# Substitutions in a minibinder against GreA

The target is transcription elongation factor GreA from Rhizobium meliloti: MVDKVPMTQGGFVNLQEELRWRQQEERPRIIEAIAEARAHGDLSENAEYHAAKEAQSHNEGRISELEDLIARAEVIDLSKMSGSKIKFGARVKLVDEDTEEEKTYQIVGDQEADVKQGRISISSPIARALIGKEVGDSIEVNAPGGSKAYEILAVQWG

The starting design is an 88-residue minibinder: SSPEERSRRLAAFYEETARALERFLAALRREGIEVSEEIEAAVRREMRREAREFFEEQGGEVTPGEFEAFIKGALPRLLRLVRELNRQ

In silico complex, binder last:
């Protein structure tokens, strides 16, 4: 049985767009860069050639990863999500019980996490502490410098 | 009522009490009463604690009249807290 990878619709589209870019734009660019580097006389000391080969290895490896992720994707429709308990896709408003600072996070797949945009990975410590909780519950998350306590103020879907 | 409805009602209740608290804090500052960051945090924490307790005492359904009564009773206690913390 193949393990499925949960992700949002937007996350899935983003993976498909990256794959297309890497296959249709980046791969040809790298092939051309290698060919240009080969026009030089000493390939063993040619930094341009070695950099292009390194880029090729990285791009092909990422293409393989993207193909696997897309094949295993389980796209979750956030518009149909509901309930009082936090689960994948929830948008959660928290308050730090010490500072009273508020933060909002959405729980998303590993490959679509972006803390600056308020998206946290389902596998992150804070998301794991949130799963199964409700508005009014408190969670405790270990961090450098000690534990942090938060209270859940709201849960929204979509 | 469903757990989902209760969750939505609690979230809405927190939001309404927060708005009432903001008006209270603004009024204190207008009156010249000092509200440091530490005092503000203490007052917000206490208001949320009282709000949660009241919400549960009402069985998770708070009418507009019950909300007004809650606010009317809570604000004098919060003012007393502010004055006590300023003396320290």
């Amino acid at each position: 049985m193949v393990d499925k990878v949960p992700m949002t619709q937007g996350g899935f589209v983003n993976l498909q767009e990256e794959l297309r870019w890497r296959q249709q734009e980046e791969r040809p660019r790298i092939i051309e860069a290698i060919a240009e580097a080969r026009a030089h006389g000493d390939l063993s000391e040619n930094a341009e050639y070695h950099a292009a080969k390194e880029a090729q290895s990285h791009n092909e490896g990422r293409i393989s990863e993207l193909e696997d992720l897309i094949a295993r994707a389980e796209v979750i429709d956030l518009s149909k999500m509901s309930g009082s308990k936090i689960k994948f896709g929830a948008r959660v408003k928290l308050v730090d019980e010490d500072t009273e600072e508020e933060k909002t996070y959405q729980i998303v797949g590993d490959q679509e996490a972006d803390v600056k945009q308020g998206r946290i990975s389902i596998s992150s410590p804070i998301a794991r502490a949130l799963i199964g909780k409700e508005v009014g519950d408190s969670i405790e998350v270990n961090a450098p410098g000690g534990s942090k306590a938060y209270e859940i103020l709201a849960v929204q879907w979509g | 009522s469903s757990p989902e409805e209760r969750s939505r009602r609690l979230a809405a209740f927190y939001e309404e009490t927060a708005r009432a608290l903001e008006r209270f804090l603004a009024a204190l500052r207008r009156e010249g009463i000092e509200v440091s960051e530490e005092i503000e945090a203490a007052v917000r924490r206490e208001m949320r604690r009282e709000a949660r307790e009241f919400f549960e005492e009402q069985g998770g359904e708070v009418t507009p009249g019950e909300f007004e009564a809650f606010i009317k009773g809570a604000l004098p206690r919060l003012l007393r807290l502010v004055r006590e913390l300023n003396r320290q």

The site on GreA is made of strands and neighbouring loops. Helix 1 of the binder lies against the target's nonpolar Val135, Leu153 and Ala154 and reaches the loop at Gly83 and Ser84. Helix 2 faces an acidic region formed by the target's Glu97, Asp98, Glu100 and Glu151.

All structures and binding effects described here are inferred by computation, not observed in experiments. Each round makes one substitution in the running best, which at first is the starting design.

## Round 1

What happens on changing Arg48 to Glu in the binder's helix 2?

Prediction: The substitution is predicted to be severely damaging. Arg48 rests against the target's Val95 and forms salt bridges with Glu100 and Glu151, whereas the variant cannot be placed reliably. Glutamate probably turns attraction to these acids into repulsion.

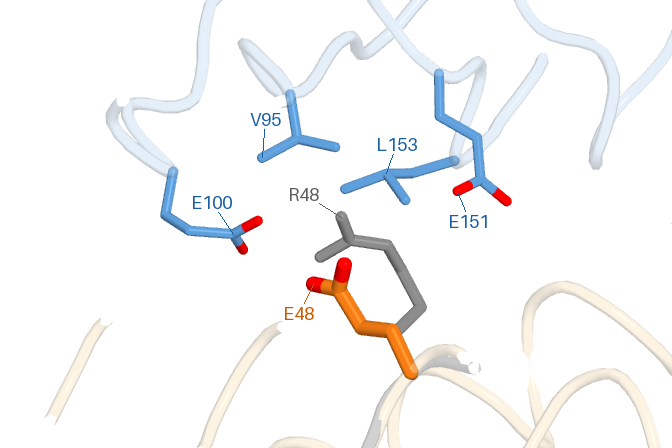
Arg48 to Glu, overlaid on the earlier pose, with the old side chain gray, the new one orange and target Val95, Glu100 and Glu151 blue. Here and below, any dashes link polar atoms that lie close in one sampled model; a bond that most other predictions lack is treated as absent in the text.

## Round 2

How does Ala11 to Gly, in helix 1, affect the binder?

Prediction: Heavy damage is predicted. The methyl group of Ala11 touches the target's Ala154, and without it no dependable complex emerges. Glycine may both leave a gap and make the helix less stable.

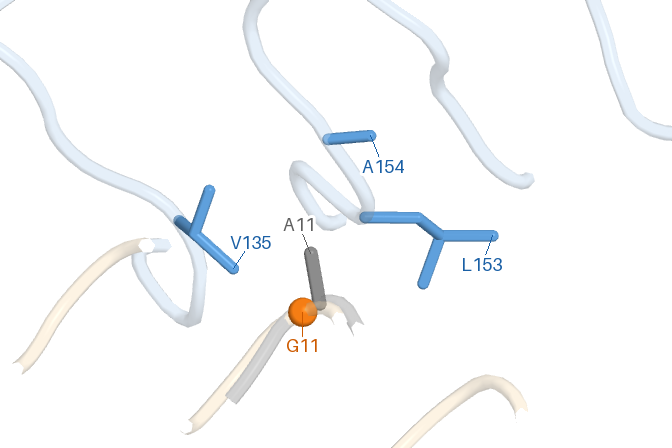
Ala11 to Gly beside target Val135, Leu153 and Ala154.

## Round 3

What follows from Tyr14 to Glu in the binder's helix 1?

Prediction: This is expected to be highly damaging. Tyr14 lies against the target's Leu153 and hydrogen-bonds to Glu151; with glutamate, the binder's position becomes uncertain. Losing the ring and its hydroxyl is a likely cause, perhaps compounded by repulsion from Glu151.

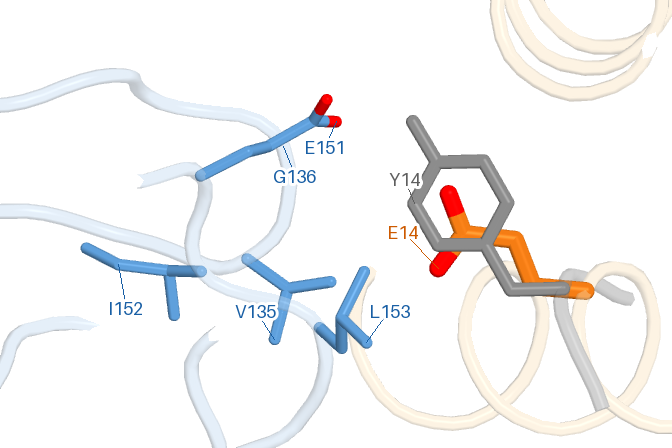
Tyr14 to Glu, overlaid on the earlier pose, near target Glu151 and Leu153.

## Round 4

How does the binder fare with Arg45 to Gln in helix 2?

Prediction: Glutamine is predicted to be very damaging. Arg45 hydrogen-bonds to the backbone of the target's Glu97 and Asp98 and leans on Glu100. The variant has no convincing placement, suggesting that a shorter, neutral side chain serves this acidic loop poorly, even one that can donate hydrogen bonds.

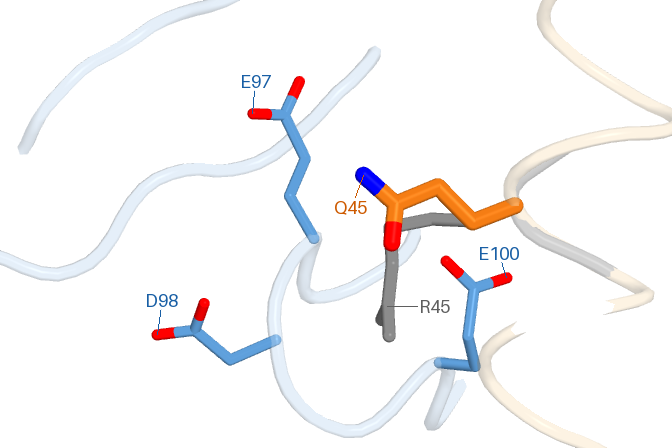
Arg45 to Gln, overlaid on the earlier pose, with target Glu97, Asp98 and Glu100.

## Round 5

What is the effect of Ala11 to Leu in the binder's helix 1?

Prediction: The computed effect is strongly damaging. Alanine sits against the target's Ala154, but leucine yields no trustworthy arrangement. Since glycine also fares badly, the space seems to suit a methyl group and little more.

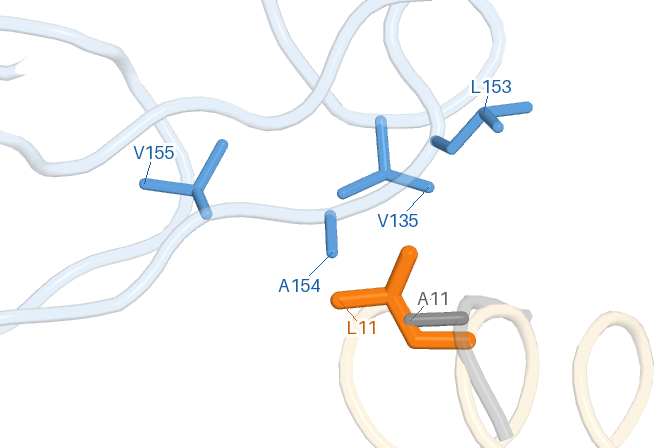
Ala11 to Leu, overlaid on the earlier pose, near target Leu153, Ala154 and Val155.

## Round 6

What does Leu10 to Phe do in the binder's helix 1?

Prediction: It is predicted to be severely damaging. Leu10 makes a nonpolar contact with the target's Val135, while the variant's binding mode is unresolved. Phenylalanine is also hydrophobic, so leucine's branched shape may fit here better than a flat ring.

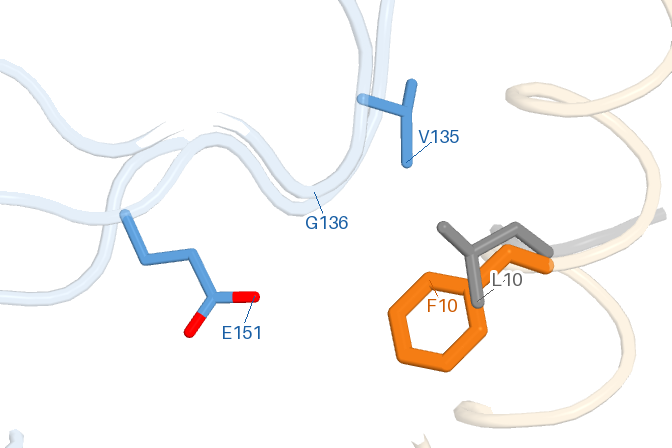
Leu10 to Phe, overlaid on the earlier pose, with target Val135, Gly136 and Glu151.

## Round 7

How does the binder respond to Arg48 to Pro in helix 2?

Prediction: Severe damage is expected, and the starting design remains the running best. Proline cannot reproduce arginine's salt bridges to the target's Glu100 and Glu151, and no reliable complex is found. Lacking a backbone amide hydrogen, it may also distort the helix.

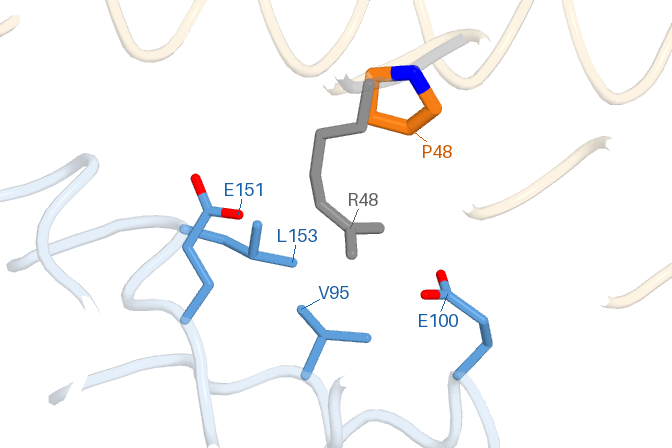
Arg48 to Pro, overlaid on the earlier pose, facing target Val95, Glu100 and Glu151.

## Round 8

What comes of Arg52 to Lys in the binder's helix 2?

Prediction: Lysine is predicted to be advantageous and enters the running best. Both side chains touch the target's Gly136 and hydrogen-bond to its backbone, and both are positive. These unchanged contacts do not explain the gain.

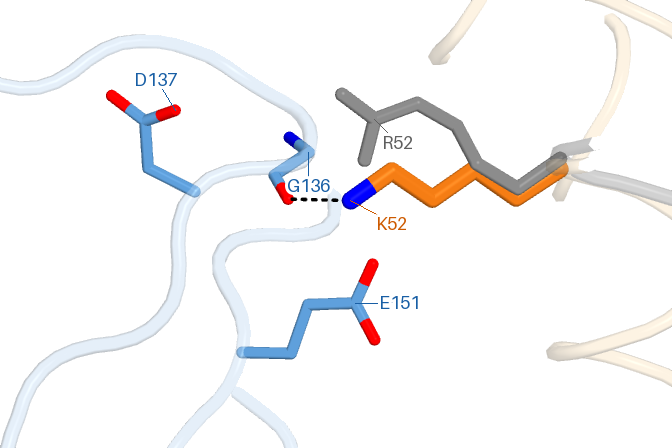
Arg52 to Lys beside target Gly136, Asp137 and Glu151.

## Round 9

What happens with Ala41 to Pro in the binder's helix 2?

Prediction: An advantageous effect is predicted, and Pro41 is carried forward with Lys52. Alanine touches only the target's Glu100, whereas proline also meets Thr99. Its ring may fit the loop more closely, and proline is generally easier to accommodate near the start of a helix than in the middle.

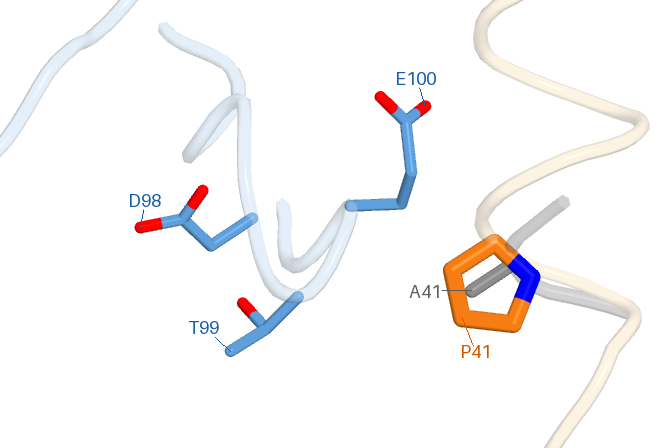
Ala41 to Pro against target Asp98, Thr99 and Glu100.

## Round 10

How does Tyr14 to Leu, in helix 1, affect the binder?

Prediction: Leucine is expected to be highly damaging. In the running best, Tyr14 contacts the target's Val135 and Leu153 and hydrogen-bonds to Glu151. The variant cannot be positioned with confidence, so nonpolar character alone seems insufficient without tyrosine's ring and hydroxyl.

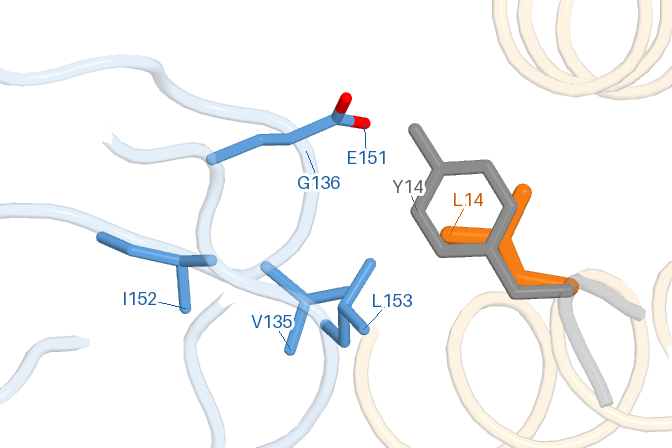
Tyr14 to Leu near target Val135, Glu151 and Leu153.

## Round 11

What follows from Ser7 to Ala in the binder's helix 1?

Prediction: This substitution is predicted to be damaging, so serine stays. Ser7 touches the target's Ser84, while alanine touches Val135 instead. The new nonpolar contact apparently does not make up for leaving the polar loop residue.

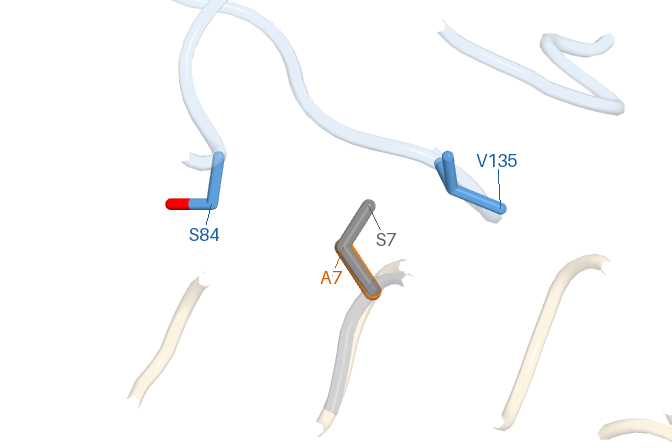
Ser7 to Ala with target Ser84 and Val135.

## Round 12

What does Ala11 to Leu do in helix 1 now that the binder carries Pro41 and Lys52?

Prediction: Once more it is predicted to be strongly damaging. Alanine's contact with the target's Ala154 gives way to an uncertain placement of the whole binder. The helix 2 substitutions presumably do nothing to relieve crowding here.

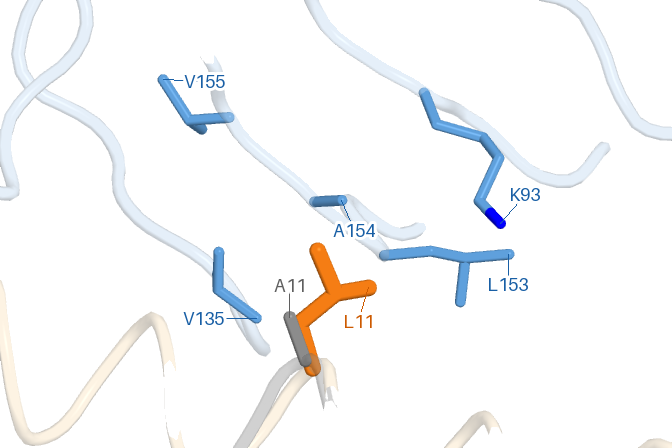
Ala11 to Leu, overlaid on the earlier pose, near target Lys93, Leu153 and Ala154.

## Round 13

How does the binder fare with Leu10 to Gly in helix 1?

Prediction: The modelled result is very damaging. Glycine removes the side chain that meets the target's Val135, and no clear binding arrangement remains. Lost packing and a more flexible helix could both contribute.

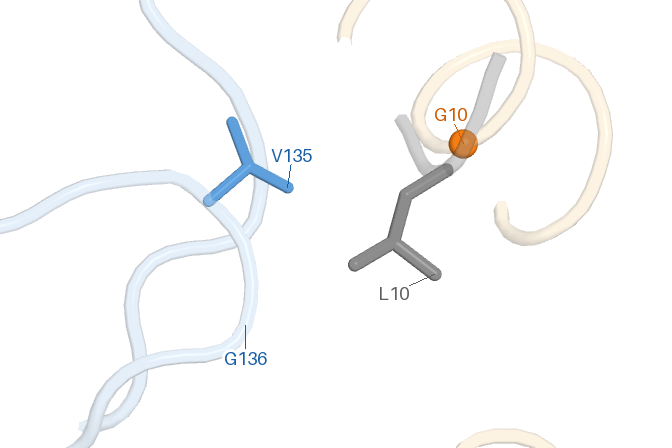
Leu10 to Gly, overlaid on the earlier pose, beside target Val135 and Gly136.

## Round 14

What is the effect of Leu10 to Lys in the binder's helix 1?

Prediction: Heavy damage is predicted. Leucine rests on the target's Val135, but the lysine variant has no dependable fit. A flexible chain with a charged tip is probably a poor partner for valine.

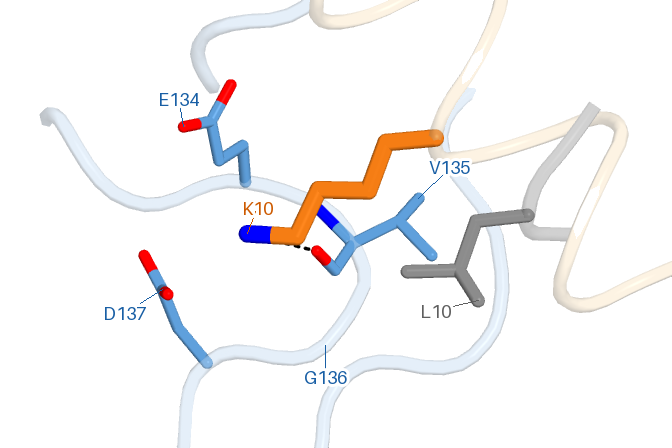
Leu10 to Lys near target Glu134, Val135 and Asp137.

## Round 15

What comes of Ala18 to Lys in the binder's helix 1?

Prediction: This is predicted to be highly advantageous, and Lys18 joins the running best. Ala18 has no consistent contact with the target, whereas lysine forms a salt bridge with its Glu102. The longer, positive side chain probably helps by extending the interface to an acid beyond alanine's reach.

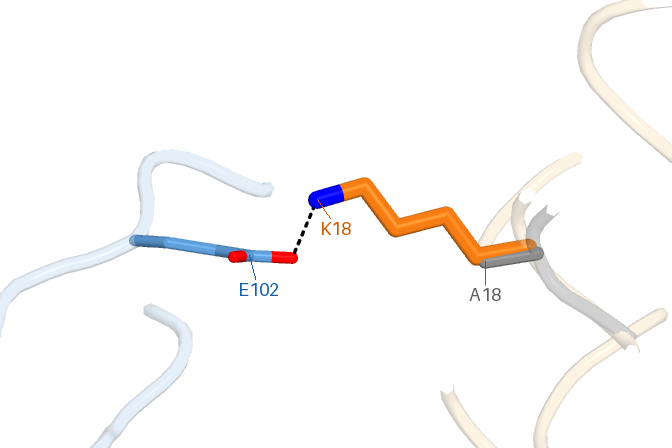
Ala18 to Lys with target Glu102.

## Round 16

How does the binder respond to Leu10 to Tyr in helix 1?

Prediction: Tyrosine is predicted to be damaging, so leucine stays. It keeps the contact with the target's Val135, adds Gly136 and hydrogen-bonds to Glu151, a bond unavailable to phenylalanine.

Other contacts along the helix change, however. Binder Ser7 trades target Ser84 for Val135, binder Ala11 leaves target Ala154, and binder Tyr14 loses target Val135 while gaining a hydrogen bond to Glu102. Binder Lys18 also comes close to the target's like-charged Lys93. The ring seems to shift the helix at a cost greater than its local gains.

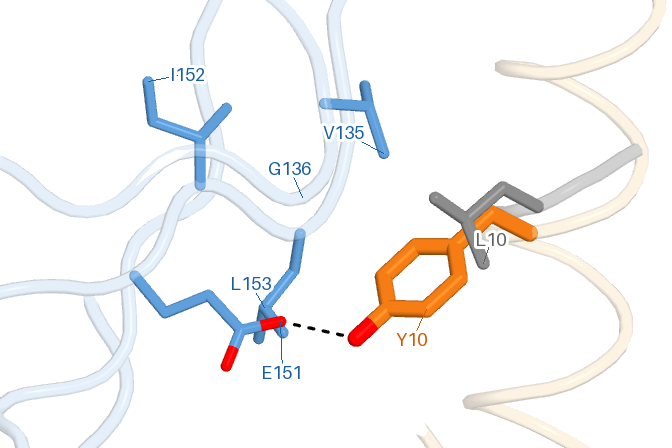
Leu10 to Tyr near target Val135, Gly136 and Glu151.

## The overall best and what GreA wants

The overall best combines Ala18 to Lys, Ala41 to Pro and Arg52 to Lys, which together are predicted to be highly advantageous over the start.

Its sequence is: SSPEERSRRLAAFYEETKRALERFLAALRREGIEVSEEIEPAVRREMRREAKEFFEEQGGEVTPGEFEAFIKGALPRLLRLVRELNRQ

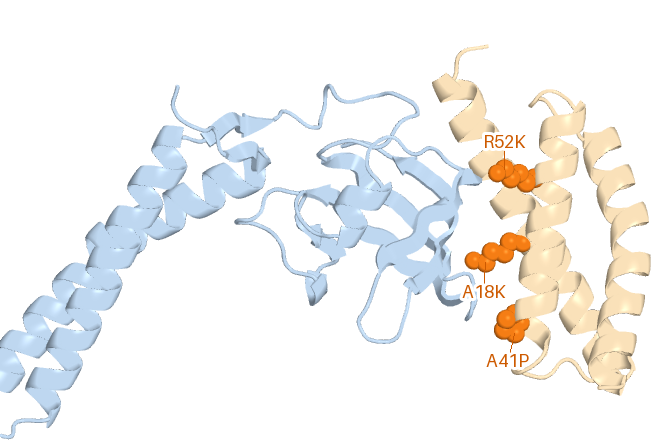
The final complex, with GreA pale blue, the binder pale orange and its substituted Lys18, Pro41 and Lys52 as orange spheres.

On binder helix 1, the predictions favor closely matched shapes: Ser7 beside target Ser84, branched, nonpolar Leu10 on Val135, small Ala11 against Ala154, and Tyr14 covering Val135 and Leu153 while hydrogen-bonding to Glu151. They also strongly favor a lysine at position 18 that reaches target Glu102.

On helix 2, they favor long, positive side chains: Arg45 at the target's acidic loop, Arg48 bridging Glu100 and Glu151, and lysine over arginine at position 52, by the Gly136 backbone. Proline is preferred to alanine at position 41, against target Thr99 and Glu100.

The predictions argue against removing the charge at binder position 45 or 48, shrinking or enlarging Ala11, giving up Ser7 or Tyr14, and replacing Leu10 with an aromatic residue, lysine or glycine. They appear to favor added contacts only where the existing fit is preserved.